Researcher: The target is an antibiotic biosynthesis monooxygenase from Roseobacteraceae.

Target sequence: MHAVTVTFRARPNDATRFLAAIQRNAALSLLREPGCKRFDVCVAPDDPATVFLYELYVDEDAFELHKTTAHFKAFDAETRDWVTEKTVSRFTLTPQAEDVA

Starting minibinder: QQLSLQEIIEEVLREMFEAYLSAGEENAEEKEERLKEKLERLVEDMSLEELGRFQYYLRQYKEARDEEERRRAQQ

Structure prediction before any mutation:
């Protein structure tokens, strides 16, 4: 599987609405995209404006498809002016115990 | 009396999984899609706390779907 990590930093005054927008995008991604297998939202314990995402897709093409969705584009447009930093990293998930028959 | 949002989410996800299990019946895919659209509308109005609970149930639903897909692939 293809893993994606994202670290965001939002403006402090926008942190609550940014986190809500992220959670909606996460929910819609899981609901609408068969290729989206996991979408975890984490918040830094001492900074509510710092958010970490762990996203898991069946493959890289599923992640590229995710970026074309209406819910991703709406999320990106809604949040663009709230975000001060964004870092995206891509990984291949190593074989998992549930992959064994 | 009105169901809570949590109760509505749980009921809709249960119905979606039942529709999925009925694969091969006519309209099963259409029923699942209608139920999905209902959840999509609810998401727009959820609070942050409600979204967190929804994601928990949705992840369990997707895990159950994946397990069933693996089971069917062995037939």
């Amino acid at each position: 599987m293809h893993a994606v990590t994202v670290t965001f930093r939002a403006r402090p005054n926008d942190a609550t609405r940014f986190l809500a927008a992220i959670q909606r995008n996460a929910a819609l991604s899981l609901l609408r995209e068969p290729g989206c297998k996991r979408f975890d939202v984490c918040v830094a314990p001492d900074d509510p404006a710092t958010v970490f995402l762990y996203e898991l897709y069946v493959d890289e093409d599923a992640f590229e498809l995710h970026k074309t969705t209406a819910h991703f584009k709406a999320f990106d447009a809604e949040t663009r002016d709230w975000v001060t930093e964004k870092t995206v990293s891509r990984f291949t998930l190593t074989p998992q115990a549930e992959d064994v028959a | 009396q009105q169901l809570s949002l949590q109760e509505i989410i749980e009921e809709v996800l249960r119905e979606m999984f039942e529709a999925y299990l009925s694969a091969g019946e006519e309209n099963a895919e259409e029923k699942e899609e209608r139920l999905k659209e209902k959840l999509e509308r609810l998401v727009e109005d959820m609070s942050l706390e409600e979204l967190g609970r929804f994601q928990y149930y949705l992840r369990q639903y997707k895990e159950a779907r994946d397990e069933e897909e693996r089971r069917r692939a062995q037939q």

Modeller: All the structures and outcomes here are computed predictions, with no measurement behind them.

Researcher: What happens with the binder changes E44->V, Q55->A, L58->W and R59->W?

Modeller: The calculation disfavors this variant, so the starting design remains the incumbent. Alanine gives up the hydrogen bond from Q55 to the target's F39 backbone, W58 keeps target L30 and L31 but leaves A27, and W59 finds no lasting partner. Binder K62 also lets go of L30. A new hydrogen bond from the V44 backbone to target R24 apparently cannot compensate.

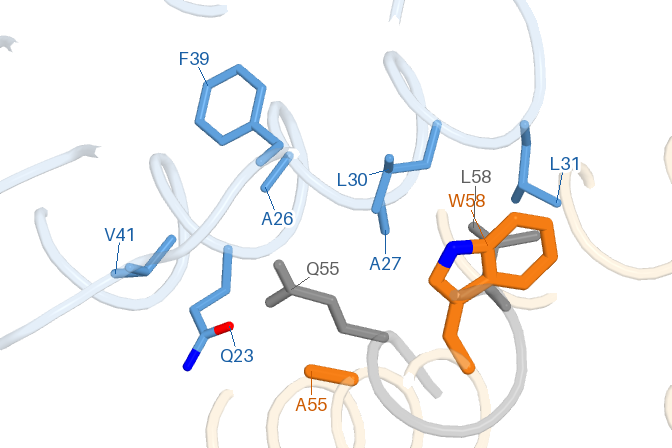
Binder changes L58->W and Q55->A near target A27, L30, L31 and F39, with old side chains gray, new ones orange and target residues blue. The close-ups each come from a single predicted structure, whose polar contacts are dashed; the description keeps to bonds found in a majority of the models.

Researcher: And L58->E alone?

Modeller: It is disfavored. This leucine, in the binder's third helix, rests against target A27, L30 and L31. Glutamate still reaches A27 and L30, but trades packing on L31 for a hydrogen bond to its backbone. A charge probably suits this greasy patch poorly.

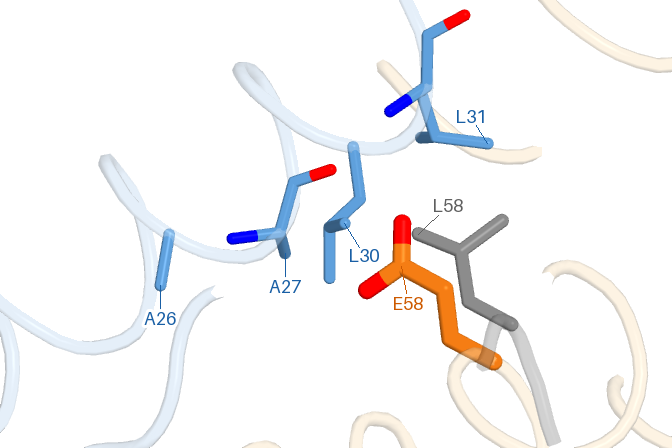
L58->E beside target A27, L30 and L31.

Researcher: How about L39->M, E40->N, L48->Q and K62->R?

Modeller: That variant is strongly disfavored, with no reliable placement on the target. In the incumbent, L39 touches target L31, E40 pairs with R32, L48 covers L19, A20 and Q23, and K62 hydrogen-bonds to the target backbone at L30, E33 and C36. With so much disturbed, no single change can be blamed.

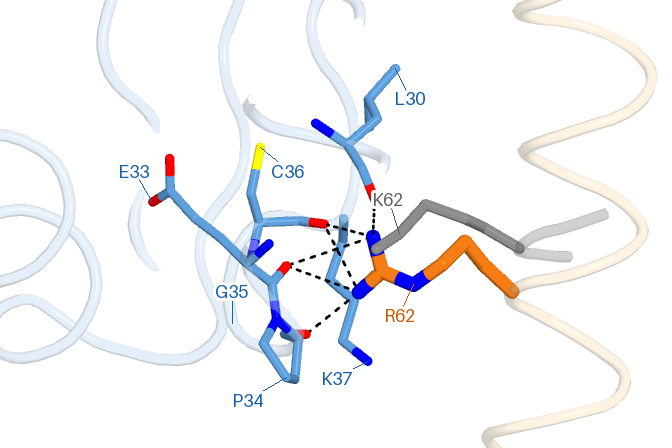
K62->R near target L30, E33 and C36.

Researcher: What of E40->D, F54->V and K62->A?

Modeller: The calculation strongly disfavors them and cannot settle on a complex. Each shortens a contacting side chain. Aspartate has less reach toward target R32, valine offers A27 less surface, and alanine lacks the amine that bonds to the target backbone. Any of these could matter.

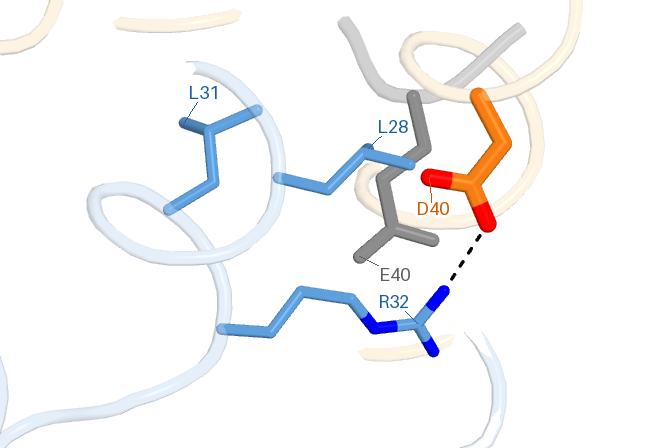
E40->D with target L28, L31 and R32.

Researcher: Suppose the binder takes K36->R, E40->H and E44->K.

Modeller: This is heavily disfavored, and its docking is uncertain. The binder's second helix loses the acid paired with target R32 and turns positive near target R24. Repulsion from those arginines is a plausible cause.

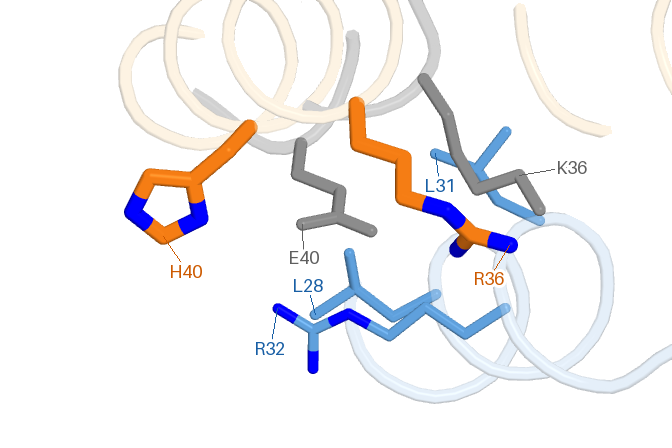
E40->H and K36->R, overlaid on the incumbent's pose, by target L28, L31 and R32.

Researcher: What about L48->I, L51->I, L58->Q and R59->K?

Modeller: The set is disfavored by a wide margin. The isoleucines keep most of the leucines' contacts, though I48 drops target Q23. Q58 hydrogen-bonds to the target's A27 backbone but leaves L31, K59 only grazes target D40, and binder Q55 loses its bond to F39. Thinner nonpolar cover on L31 may contribute.

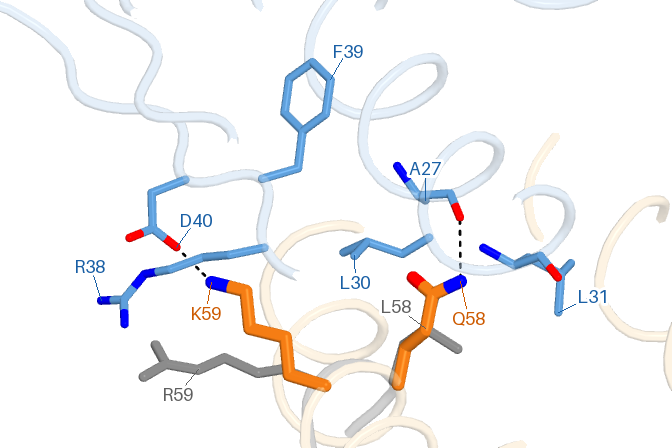
L58->Q and R59->K near target A27, L30, L31, R38 and D40.

Researcher: How do L39->D, E44->R and L48->F fare?

Modeller: They are strongly disfavored, and no dependable binding arrangement emerges. The changes put an acid where leucine meets target L31, a positive charge near R24, and a bulky ring by L19 and A20. Each is a possible liability.

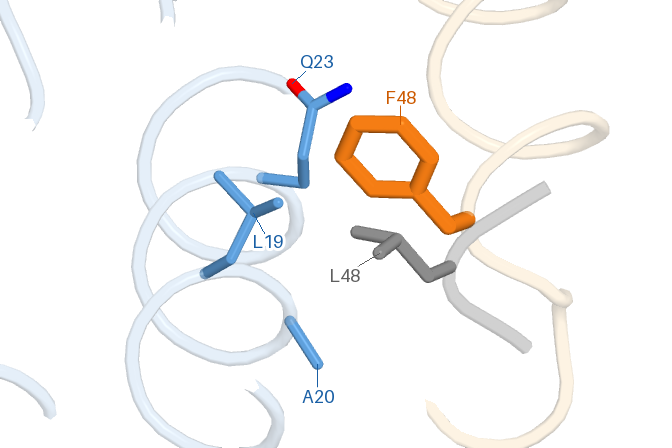
L48->F next to target L19, A20 and Q23.

Researcher: What does E37->D do in the binder's second helix?

Modeller: The calculation favors it, and it becomes the incumbent. E37 has no stable partner, whereas D37 forms a salt bridge with target R32, as binder E33 now does too. Binder E40 stops packing against L31 and R32, and D66 against target K37. The charge is unchanged, so the shorter side chain presumably positions its carboxylate better.

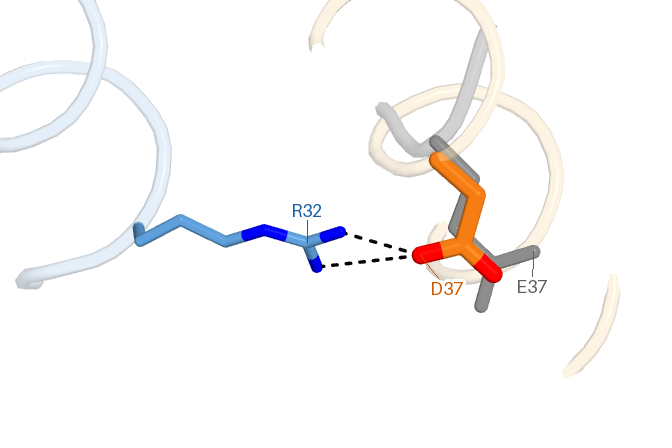
E37->D and target R32.

Researcher: And L39->K on its own?

Modeller: It is sharply disfavored, leaving no trustworthy pose. The leucine lies against target L31, and this change is enough to unsettle the prediction. The position seems to need its nonpolar side chain, perhaps also to hold the binder's helices together.

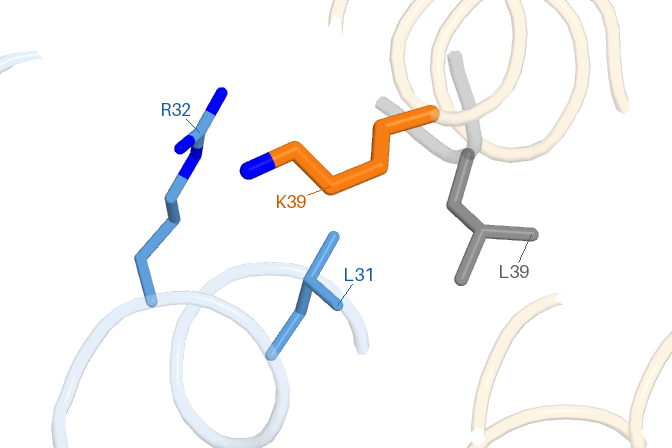
L39->K, superimposed on the incumbent's pose, near target L31 and R32.

Researcher: What comes of M16->K, V43->I and L48->V?

Modeller: The calculation disfavors the variant strongly and cannot place it with confidence. Binder M16 only brushes target L31, V43 sits on R24 and L28, and L48 covers L19 and A20. A charge in the first helix or a shorter side chain at 48 could be costly, but the effects cannot be separated.

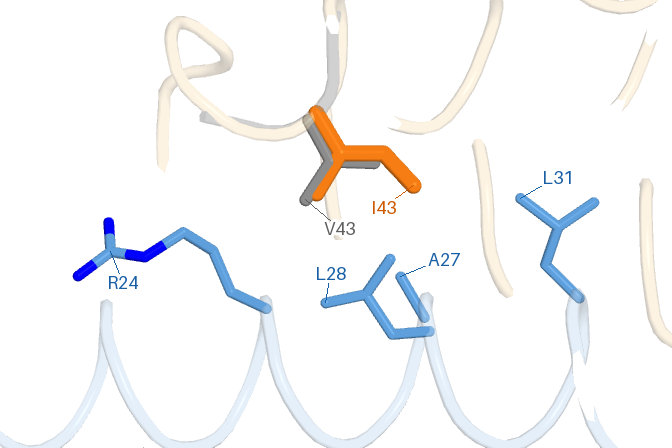
V43->I among target R24, A27, L28 and L31.

Researcher: How about K36->Y, L51->W and R59->N?

Modeller: These are heavily disfavored. Y36 adds contact with target R32 and a bond to the L31 backbone, while W51 leaves R24 and spreads over Q23, A26, A27 and V41. However, binder V43 loses target L28, L48 loses A20, and N59 gives up the arginine's salt bridge with target D40. The large rings may displace their neighbors.

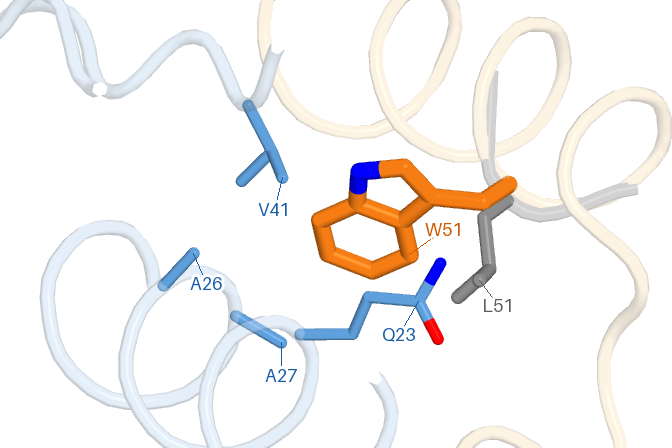
L51->W near target Q23, A26, A27 and V41, with the earlier binder overlaid on the new pose.

Researcher: What about L48->I, G52->S and Q55->I?

Modeller: This variant is favored and takes over as the incumbent. I48 holds target L19 and A20 and reaches T16 in place of Q23. S52 hydrogen-bonds to Q23, where glycine makes no steady contact. I55 exchanges the glutamine's contacts with L30 and F39 for packing on Q23 and A27. The group seems to fit the target helix better, though L48->I also appears in a disfavored set and earns no separate credit.

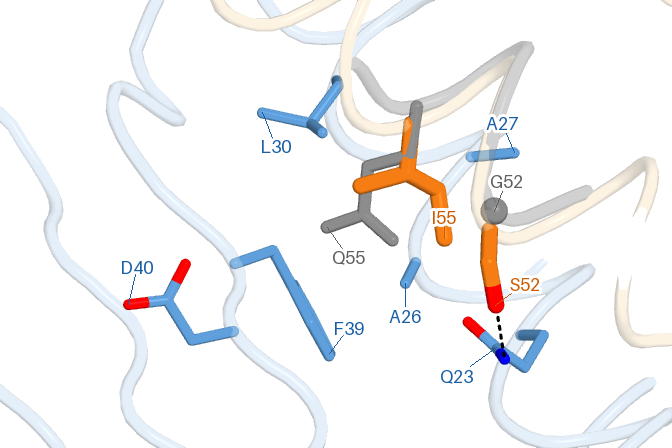
Q55->I and G52->S near target Q23, A27, L30 and F39.

Researcher: And V43->F by itself?

Modeller: The calculation strongly disfavors it. Valine packs against target R24 and L28, while phenylalanine leaves R24 and lies across A27, L28 and L31. The contacts alone do not explain so large a drop, but the ring may be too bulky for the gap.

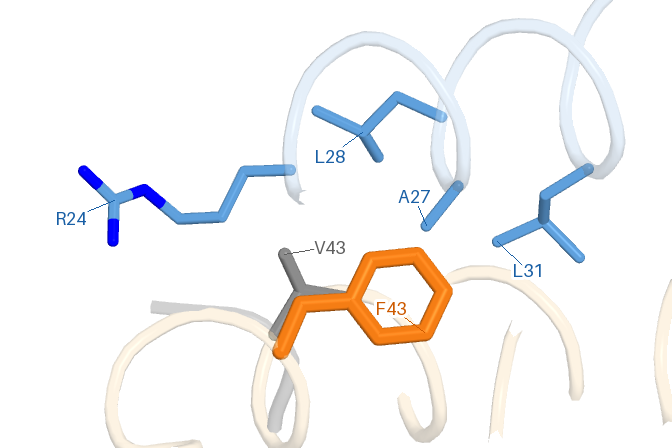
V43->F facing target R24, A27, L28 and L31.

Researcher: What happens with K36->Q, I48->E, L58->I and D66->N?

Modeller: They are disfavored by a large margin. Q36 gains hydrogen bonds to target L31 and R32, but binder E33 loses its salt bridge there. E48 makes only glancing contact where isoleucine packs on target T16, L19 and A20, and I58 leaves A27. N66 bonds to the target's K37 backbone as binder E69 takes over the salt bridge. The acid on a largely nonpolar patch at 48 is a likely contributor.

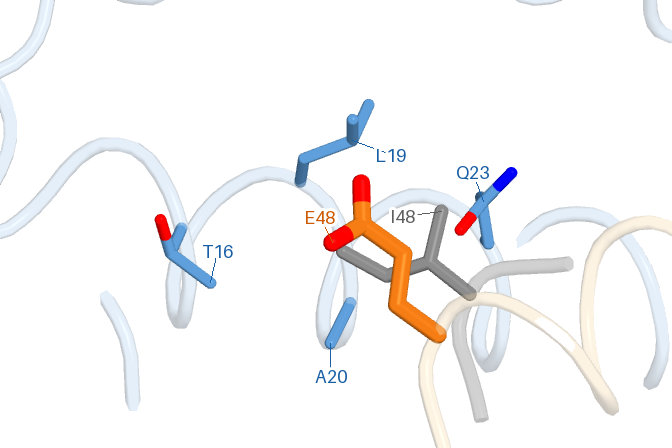
I48->E by target T16, L19, A20 and Q23.

Researcher: What of E33->V, V43->A, F54->N and L58->F?

Modeller: Together they are strongly disfavored, with no convincing complex. The binder loses an acid paired with target R32 and nonpolar bulk against L28 and A27, and gains a ring by L30 and L31. The central packing is plausibly disrupted.

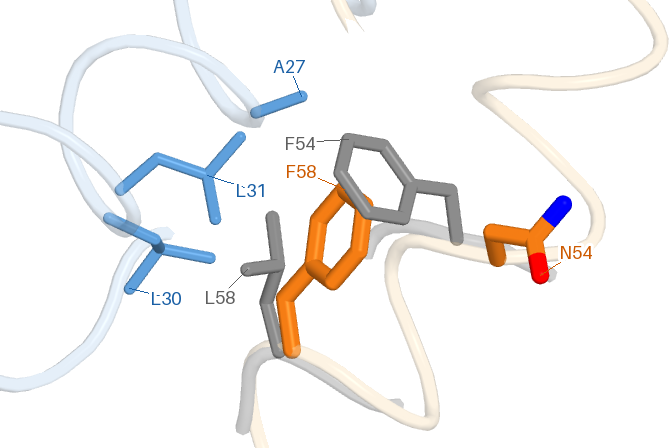
L58->F and F54->N near target A27, L30 and L31.

Researcher: How do K36->T, L58->M and R70->F compare?

Modeller: They are neither favored nor disfavored, so the incumbent stays. T36 keeps target L31 and adds R32. M58 holds L30 and L31, while binder V43 picks up the A27 contact it leaves. Position 70 only skims target E98 either way. Flexible, nonpolar methionine seems a tolerable substitute here.

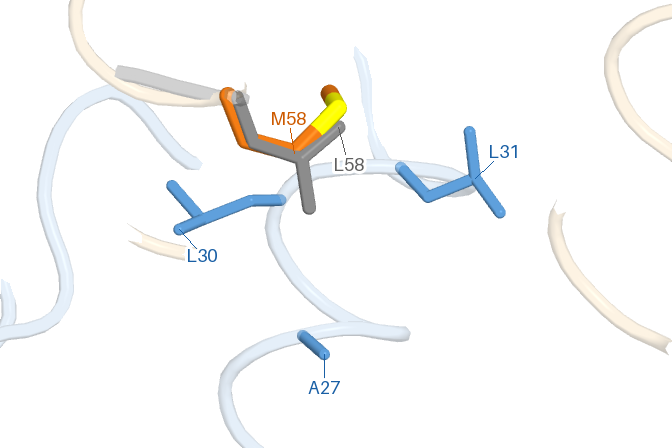
L58->M against target A27, L30 and L31.

Researcher: And L21->A, G24->D, D45->G and R65->V in the binder?

Modeller: The calculation finds little difference, and these are not carried forward. None of the positions has a lasting target contact before or after, which fits the neutral outcome.

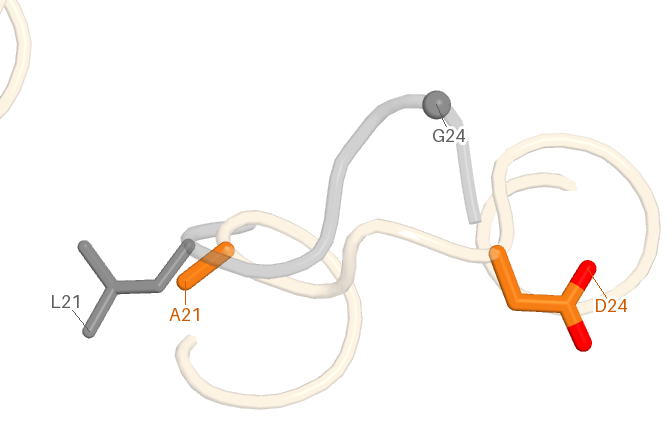
L21->A and G24->D, with no target residue close enough to show.

Researcher: What about M16->G, D37->E and R59->K?

Modeller: That combination is strongly disfavored, and the pose becomes unreliable. It reverses the change that brought in a salt bridge with target R32 and replaces the arginine paired with target D40. Earlier designs dock with E37, so the reversal is unlikely to be the whole explanation. Glycine may also weaken the binder's first helix.

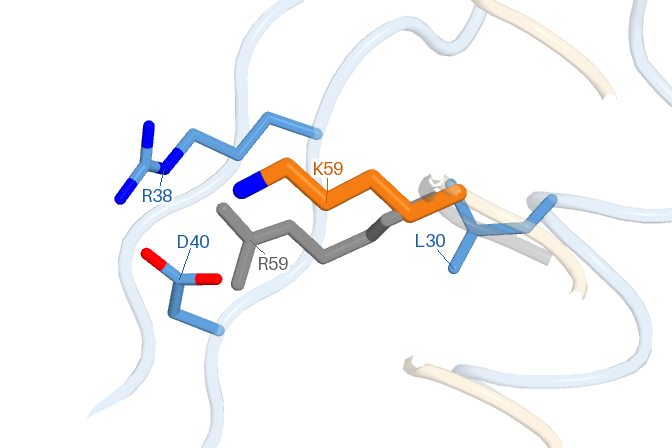
R59->K near target L30, R38 and D40.

Researcher: What do V43->I, L51->R, Y57->N and Q60->K give?

Modeller: The variant is favored by the calculation and becomes the incumbent. I43 keeps the valine's contacts with target R24 and L28. R51 stays against Q23 and exchanges packing on R24 for a hydrogen bond to the target's A20 backbone. Binder E40 gains a salt bridge with R24, the I48 backbone bonds to Q23, and I55 reaches A26. Positions 57 and 60 stay out of steady contact. The new polar links may explain the gain, but no change is isolated, and V43->I also occurs in a disfavored set.

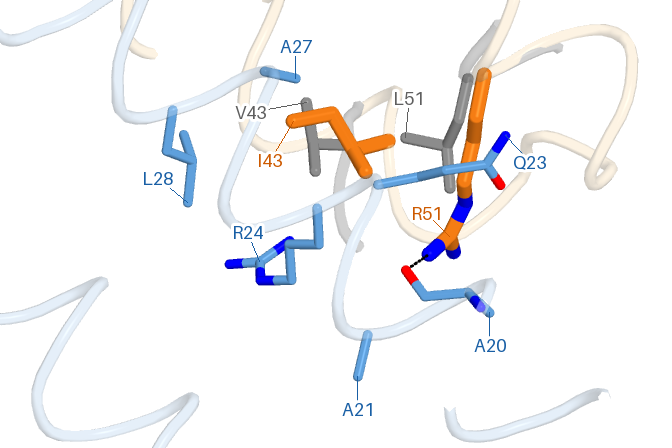
L51->R and V43->I near target A20, Q23, R24 and L28.

Researcher: Which design is best overall?

Modeller: This last incumbent, which the calculation favors far above the start and whose interface is confidently predicted. It carries E37->D, V43->I, L48->I, L51->R, G52->S, Q55->I, Y57->N and Q60->K.

Final sequence: QQLSLQEIIEEVLREMFEAYLSAGEENAEEKEERLKDKLERLIEDMSIEERSRFIYNLRKYKEARDEEERRRAQQ

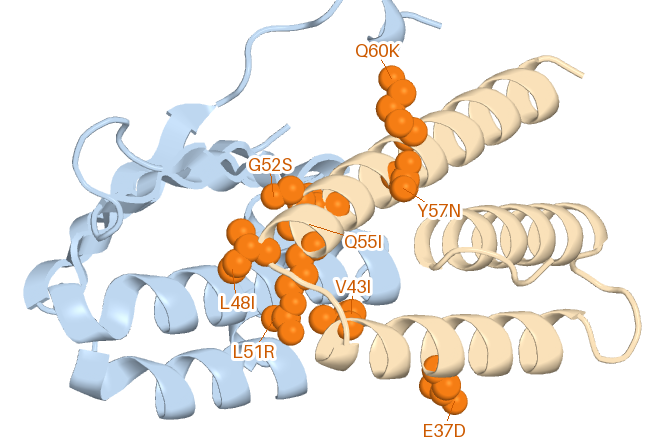
The final complex, with the target pale blue, the binder pale orange and side chains that differ from the start as orange spheres.

Researcher: So what does this target want from a binder?

Modeller: The predictions favor nonpolar side chains along the target helix from L19 to L31. Binder L39 and M16 meet L31, I43 meets R24 and L28, I48 covers L19 and A20, and F54, I55 and L58 gather around A27, with L58 extending to L30 and L31.

Around that core, they favor acids at binder 33, 37, 40 and 44 facing target R32 and R24, with aspartate preferred to glutamate at 37. The best design also has hydrogen-bonding side chains at 51 and 52 for the target's A20 backbone and Q23, K62 for the backbone at L30, E33 and C36, and D66 for target K37, although none is tested alone.

The clearest things to avoid are lysine at binder 39, phenylalanine at 43 and glutamate at 58, each disfavored by itself. Combined changes also caution against replacing E40 or K62, or putting a polar residue at 48. Extra contacts are not enough, and the predictions favor those that leave the nonpolar core well fitted.